Side chains at the interface of a minibinder and a histidine phosphatase

The starting design is a 73-residue minibinder that lays a helix, two strands and its C-terminal tail against a histidine phosphatase family protein from Thioalkalivibrio denitrificans. All structures and outcomes here are computational predictions, and none comes from an assay.

Target sequence: MTHKRFITCCLLVILAATAGCAPRMWSPEGTTTTVVLVRHTERSMITEELTDAGRARAAALPAAVADLDIVAIYSPDLSRNIDTAAPLALERGLPIIRMPANPDETEVARRLLSDHPGATVLWVGNITNLDRIFAILGGKGPPPVEYGDLYILRVPDSGDSQLVKRHFGE

Starting binder: MTDEELEEEVEREMRKVAEKRLDELLKEIPAEKLLEYGFIGYVTVAGKTYPAYVFITRIPGTNKHKIKVVVGD

Predicted complex (target, then binder):
């Protein structure tokens, strides 16, 4: 059964988005904070829940960051994001710090840098909040948009952030 | 419509838009300087509006481009 009338592609010039960007943030004085950024894994477009593939990929996250001393895990309060973080949270004995489902990206960025200055923290996000947070933290170019993208962003107290890209699952 | 069919249809539609955008960019920018970028578009499927990113990268050593579409927040 074809739902041709339900697919509409609308391209809008995004001049307001670039003009309205929040100021860049740095790690607190004397610290470099490492922020790990991932998107939630594969989900059903109908139910919004992780698929079997998404669950398998989420289970691979702990191995992909085994060398990182992640001390805090943050996520919007969406089941697909929480379930992506859950294998790591369970393995590390860490709570998932739940932010609003539609978070204030400036507040998220502030917490990622300031709750544990100089440490390593994880944000399990969605394309829109990842795009905003990545830019605020000094990232350049697209955020982690593909399933399995894993960005490690070192945010200094001044100057440029440094990015390392990894992959998890597959 | 299945989840796979829905995803395929959205990706096909966004690929068409991305290819048109690429053609327009190549009129203004030489292929060697075409920047890698993502842009946000919106696609409405089954009454829900999803953000989408189009990822255009240059294939190293060629003037050809790889177009990848990512849909959903």
């Amino acid at each position: 059964m074809t739902h041709k009338r339900f697919i509409t592609c609308c391209l809008l010039v995004i001049l307001a988005a670039t003009a309205g960007c929040a100021p860049r943030m740095w790690s607190p004085e004397g610290t470099t904070t490492t922020v790990v950024l991932v998107r939630h894994t594969e989900r059903s477009m109908i139910t919004e829940e992780l698929t079997d593939a998404g669950r398998a990929r989420a289970a691979a996250l702990p191995a992909a960051v085994a060398d990182l001393d992640i001390v805090a895990i943050y996520s919007p309060d969406l089941s697909r994001n929480i379930d992506t973080a859950a294998p790591l949270a369970l393995e590390r004995g860490l709570p998932i710090i739940r932010m609003p489902a539609n978070p204030d990206e400036t507040e998220v960025a502030r917490r990622l840098l300031s709750d544990h200055p100089g440490a390593t923290v994880l944000w399990v996000g969605n394309i829109t909040n990842l795009d905003r947070i990545f830019a605020i933290l000094g990232g350049k170019g697209p955020p982690p948009v593909e399933y399995g993208d894993l960005y490690i962003l070192r945010v200094p107290d001044s100057g440029d952030s440094q990015l390392v890209k990894r992959h998890f699952g597959e | 419509m299945t989840d796979e069919e829905l995803e395929e249809e959205v990706e096909r539609e966004m690929r068409k838009v991305a290819e048109k955008r690429l053609d327009e960019l190549l009129k203004e920018i030489p292929a060697e300087k075409l920047l890698e970028y993502g842009f946000i578009g919106y696609v409405t499927v089954a009454g829900k509006t999803y953000p989408a990113y189009v990822f255009i990268t240059r294939i190293p050593g060629t003037n050809k481009h790889k177009i990848k579409v990512v849909v959903g927040d």

The binder's helix touches target Ile7, Cys9 and Leu11, while its Asp3 meets target Ser44 and Ile46. From the strands, Tyr53, Phe55 and Val70 cover a largely nonpolar patch around target Ile127, Pro142, Pro143 and Val145. Binder Lys48 and Lys68 form salt bridges with target Glu48 and Glu146, respectively. Below, residues belong to the binder unless assigned to the target.

The first trial is Gly72Arg, in the tail, where glycine makes a backbone hydrogen bond to target Arg39. Under this change, predicted affinity rises sharply over the start, and the variant becomes the current lead. Arginine keeps that bond, adds one to the backbone of target Arg43, and lies against target Arg43 and Met45. The pose shifts, bringing Asp3 and Leu6 onto target Met45. In this setting, the new pose may matter as much as the longer side chain.

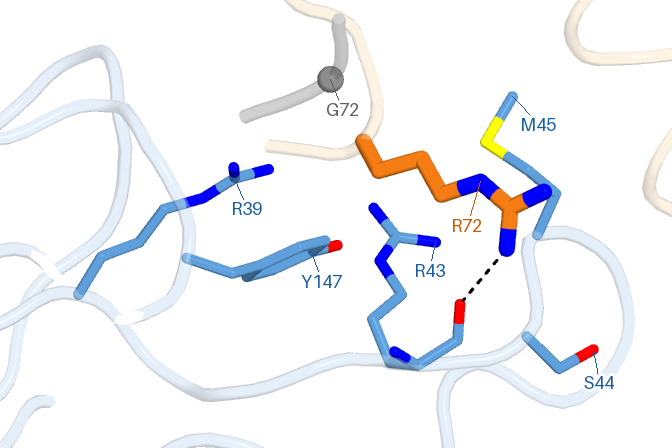
Gly72Arg beside target Arg39, Arg43 and Met45, with the old side chain gray, the new one orange and target residues blue. These views use one predicted model apiece and draw its polar contacts as dashes; the text follows the consensus of the predictions, so the two can differ.

Leu6Val changes a helix residue that rests on target Met45. The prediction is that binding falls far below the current lead's, and the change is dropped. The variant cannot be placed reliably on the target. Valine is shorter and less suited to helices, so it may both miss the methionine and unsettle the helix.

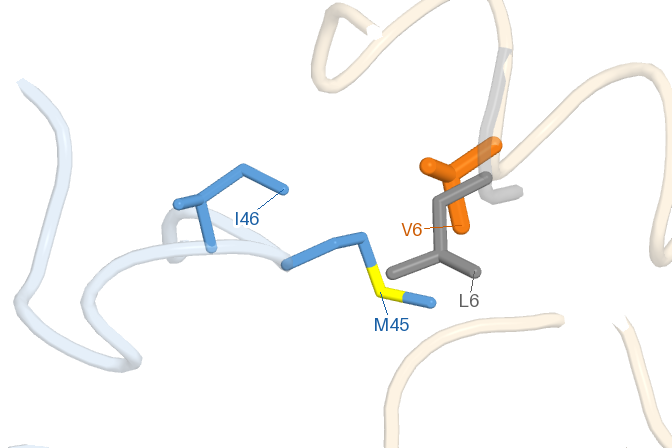
Leu6Val near target Met45 and Ile46.

Asp3Glu + Tyr53Asp alters two regions. Asp3 hydrogen-bonds to target Ser44 and the backbone of target Met45 and Ile46, while Tyr53, on the second strand, covers target Ile127, Pro143 and Val145. Predicted affinity drops steeply, and the pair is discarded. Again no dependable pose emerges. Glutamate may overreach the loop, and aspartate brings charge to a nonpolar patch, but their effects cannot be separated.

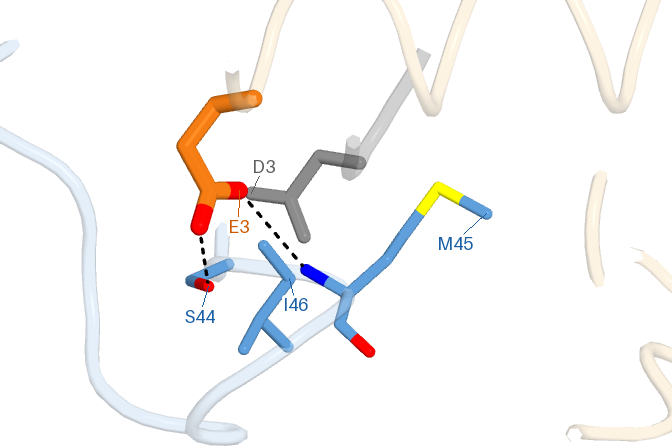
Asp3Glu by target Ser44, Met45 and Ile46.

Glu28Asn replaces a helix residue with no lasting target contact. Compared with the current lead, its modelled binding is much worse, so glutamate stays. Asparagine makes no lasting contact either, although the pose moves. The contacts do not explain this loss.

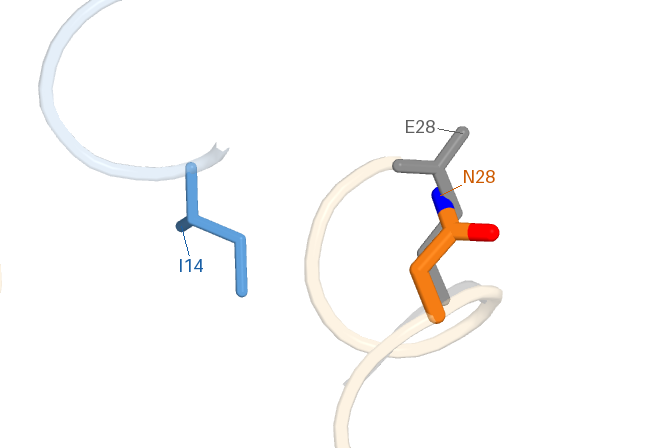
Glu28Asn with target Ile14.

Val71Trp falls on the third strand, where valine touches target Met45 and makes a backbone hydrogen bond to target Arg39. With tryptophan, expected affinity goes down, and the change is rejected. The ring still meets the methionine, but the pose shifts and the bond disappears, as does the one from Arg72 to target Arg43. The extra bulk probably displaces the strand.

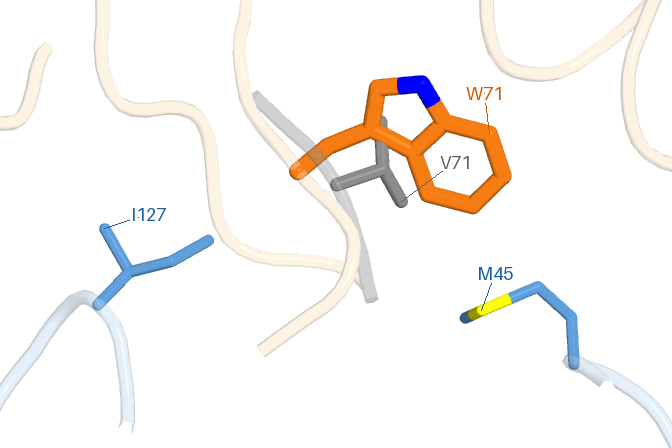
Val71Trp with target Met45 and Ile127.

Leu35Asn changes a loop residue that has no consistent contact with the target. The prediction is reduced binding, and leucine is retained. Asparagine also finds no regular partner, while a shift in pose brings Glu7 onto target Met45. Nothing in these contacts accounts for the decline.

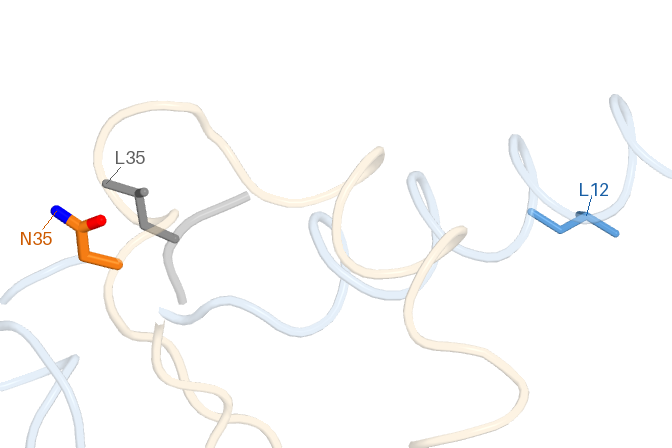
Leu35Asn with target Leu12.

Glu36Val + Asp73Asn combines a first-strand position lacking steady target contact with the terminal residue. Asp73 hydrogen-bonds to target Ile127 and Thr128 and, through its backbone, to target His40 and Arg80. Predicted affinity climbs greatly, and this variant becomes the current lead. Val36 grazes target Pro142, while Asn73 keeps most of the bonds but exchanges target His40 for Arg43. The pose shifts, and Glu7 replaces Asp3 on target Met45. Removing two negative charges may suit a surface bearing Asp131 and Glu146 on the target, though neither change can be credited alone.

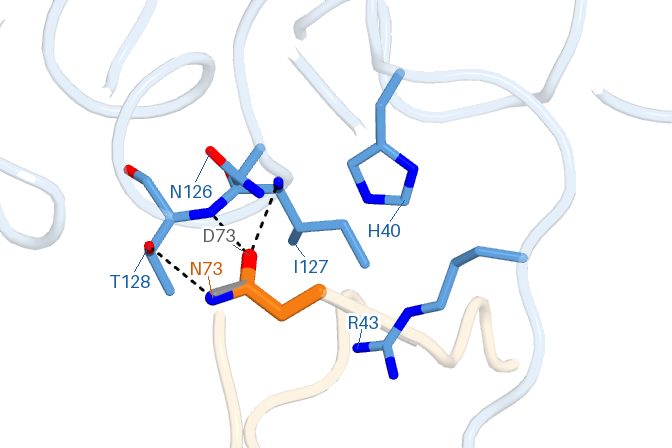
Asp73Asn among target His40, Arg43, Asn126, Ile127 and Thr128.

Phe55Leu replaces a second-strand ring lying on target Pro142 and Val145. Against the current lead, its computed binding is worse, and it is set aside. Leucine holds only the proline, and in the shifted pose Ile40 leaves target Ile127 and Thr128. Phenylalanine's particular shape and nonpolar edge seem to fit this patch.

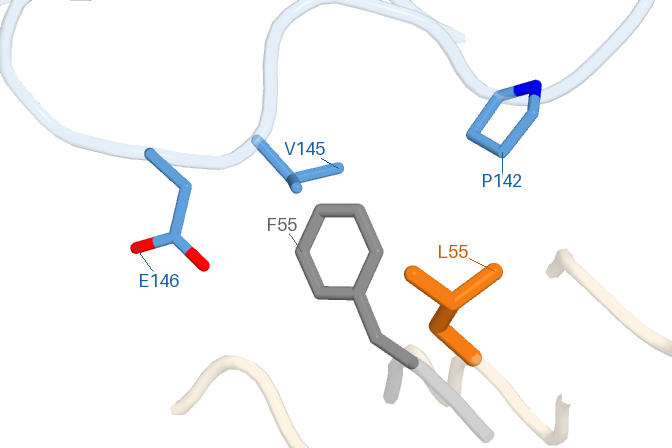
Phe55Leu facing target Pro142, Val145 and Glu146.

Lys68Leu + Arg72Gln replaces the third-strand lysine paired with target Glu146 and the arginine lying on target Arg43 and Met45. Under these changes, predicted affinity falls heavily, and neither is kept. Leu68 only brushes target Val145. Gln72 preserves the packing and bonds to target Tyr147, but loses the bonds to target His40 and Arg43. The pose shifts and Ile40 disengages. Losing the salt bridge is a plausible cause, though it is not tested alone.

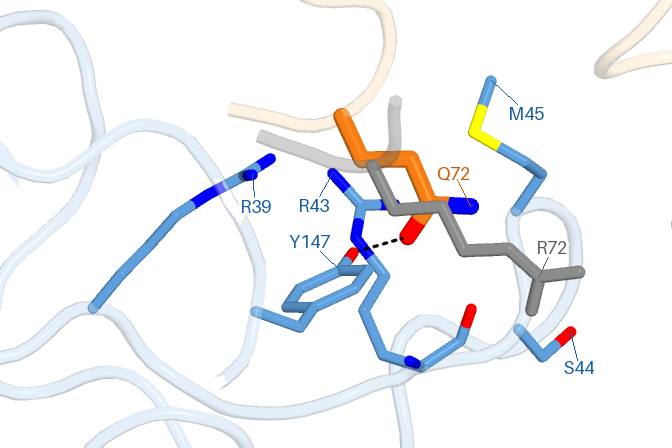
Arg72Gln with target Arg39, Arg43, Met45 and Tyr147.

Val70Met changes a third-strand residue in light contact with target Arg39, Ile127, Val145 and Glu146. The modelled effect is weaker binding, so valine remains. Methionine touches the same residues just as lightly. The contacts offer no explanation, but valine's preference for strands may matter.

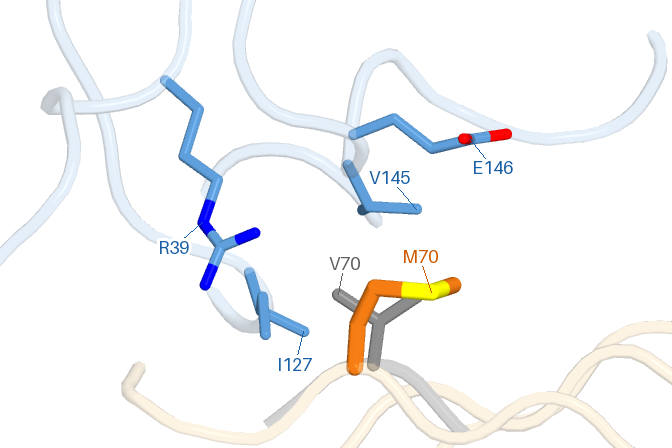
Val70Met among target Arg39, Ile127, Val145 and Glu146.

Ala52Gly + Arg72Gly removes two side chains. Ala52, on the second strand, skims target Ile127, while Arg72 contacts target Arg39, His40, Arg43 and Met45. Predicted affinity goes up, and the variant becomes the current lead. Gly52 still skims the isoleucine, and Gly72 keeps only the backbone bond to target Arg39. Val10 reaches target Met45, and the Asn73 backbone switches from target Arg43 and Arg80 to His40 and Asn126. Added flexibility at either site may let the tail settle better. The arginine is evidently dispensable in this combination.

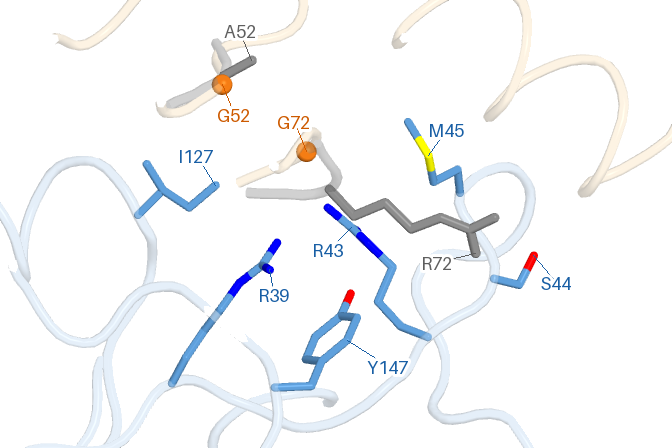
Arg72Gly and Ala52Gly with target Arg39, Arg43, Met45 and Ile127.

Asp3Ala + Tyr53Leu replaces the aspartate bonded to the target's Ser44 loop and the ring covering target Pro142, Pro143 and Val145. Its expected binding is worse than the current lead's, and the pair is dropped. Ala3 still touches the loop but makes no hydrogen bonds. In a shifted pose, Leu53 trades target Pro142 for Asp131, and Ile40 leaves target Ile127 and Asp131. Either the missing bonds or the missing ring could be responsible.

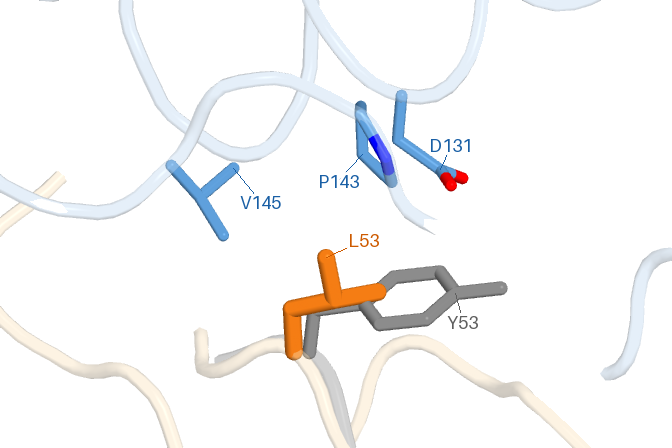
Tyr53Leu with target Asp131, Pro143 and Val145, the old binder superimposed on the new pose.

Val70Asn + Val71Tyr changes neighbors on the third strand, the first lightly touching the target's Val145 region and the second backbone-bonded to target Arg39. Together they lower predicted affinity, and both valines stay. Asn70 presses on target Val145 and Glu146, while Tyr71 keeps the bond and reaches target Met45. However, Ile40 loses target Ile127 and Thr128, and Phe55 loses target Val145. The new contacts apparently fail to repay that lost packing.

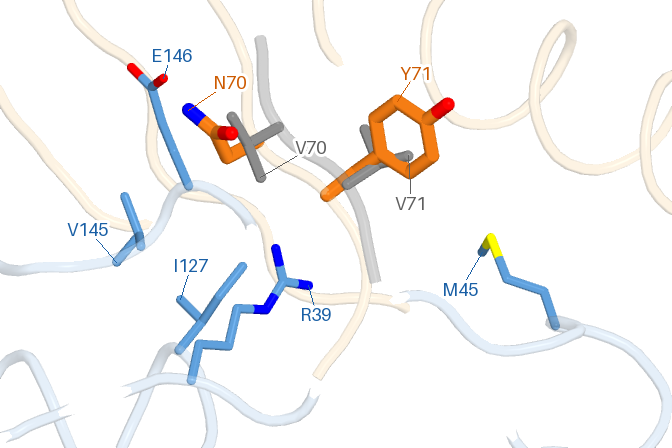
Val70Asn and Val71Tyr with target Arg39, Met45, Ile127, Val145 and Glu146.

Asp3Asn + Val71Gly alters the residues hydrogen-bonded to the target's Ser44 loop and Arg39, respectively. The prediction is a large loss of binding, and the pair is rejected. Asn3 loses the bond to the backbone of target Ile46. As the pose shifts, Val70 takes over the bond to target Arg39 from position 71, and both Leu6 and Ile40 lose packing. Glycine may loosen the strand, and an amide may hold the loop less well than a carboxylate.

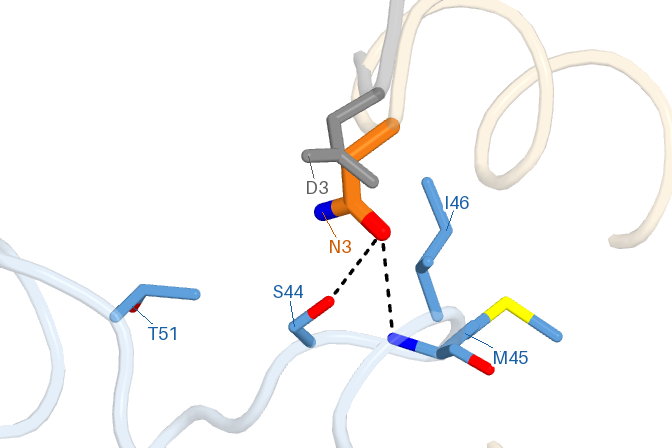
Asp3Asn by target Ser44, Met45 and Ile46, the old binder superimposed on the new pose.

Glu7Asp + Phe55Tyr changes a helix residue resting on target Met45 and the ring over target Pro142, Val145 and Glu146. Predicted affinity goes down markedly, and the current lead stands. Asp7 still touches the methionine, but Tyr55 keeps only the proline, and the shifted pose pulls Ile40 off the target. The hydroxyl may fit the patch poorly, or aspartate may weaken the helix.

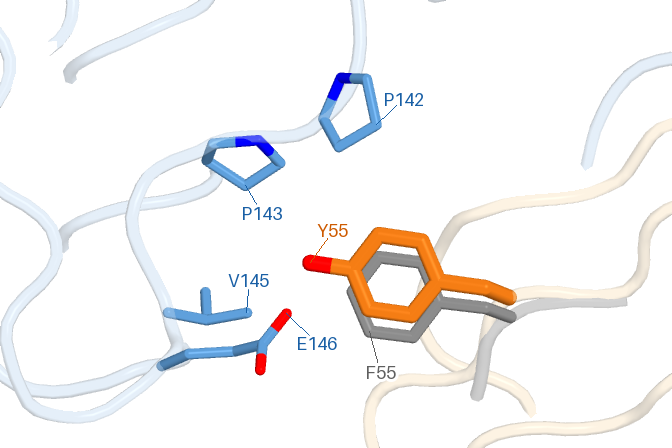
Phe55Tyr with target Pro142, Pro143, Val145 and Glu146, the old binder superimposed on the new pose.

The best design overall carries Glu36Val + Ala52Gly + Asp73Asn, with position 72 back at glycine. Its interface is modelled with confidence, and it is predicted to bind far better than the start.

Final binder: MTDEELEEEVEREMRKVAEKRLDELLKEIPAEKLLVYGFIGYVTVAGKTYPGYVFITRIPGTNKHKIKVVVGN

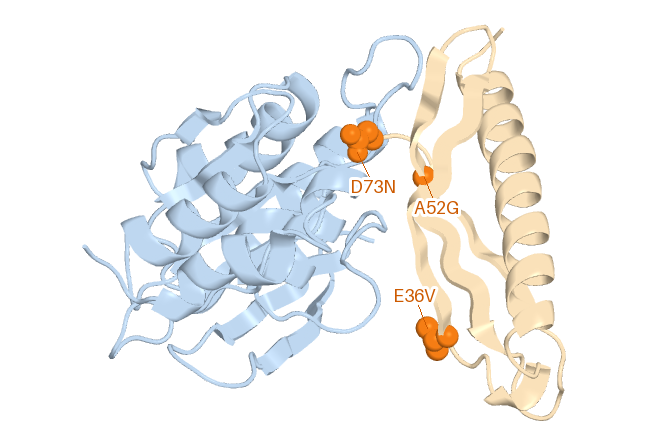
The final complex, with the target pale blue, the binder pale orange and side chains that differ from the start as orange spheres.

For this target, the predictions favor aspartate at binder position 3, hydrogen-bonded to the Ser44 loop, and a cover for target Met45 built from Leu6, Glu7, Val10 and Tyr50. They favor Tyr53 and Phe55 over target Pro142, Pro143 and Val145, and Ile40 against target Ile127, Thr128 and Asp131, packing that erodes in many of the weaker variants. The preferred design keeps Lys48 and Lys68 opposite the target's glutamates, compact valines at 70 and 71, and a glycine-asparagine tail hydrogen-bonded to target Arg39, His40 and Asn126 through Thr128. Several of these preferences rest only on paired changes.

The predictions discourage shortening Leu6, replacing either aromatic ring at 53 and 55, and adding bulk at 70 or 71. They also argue against treating residues such as Glu28 and Leu35 as free to change merely because they lack steady contact with the target.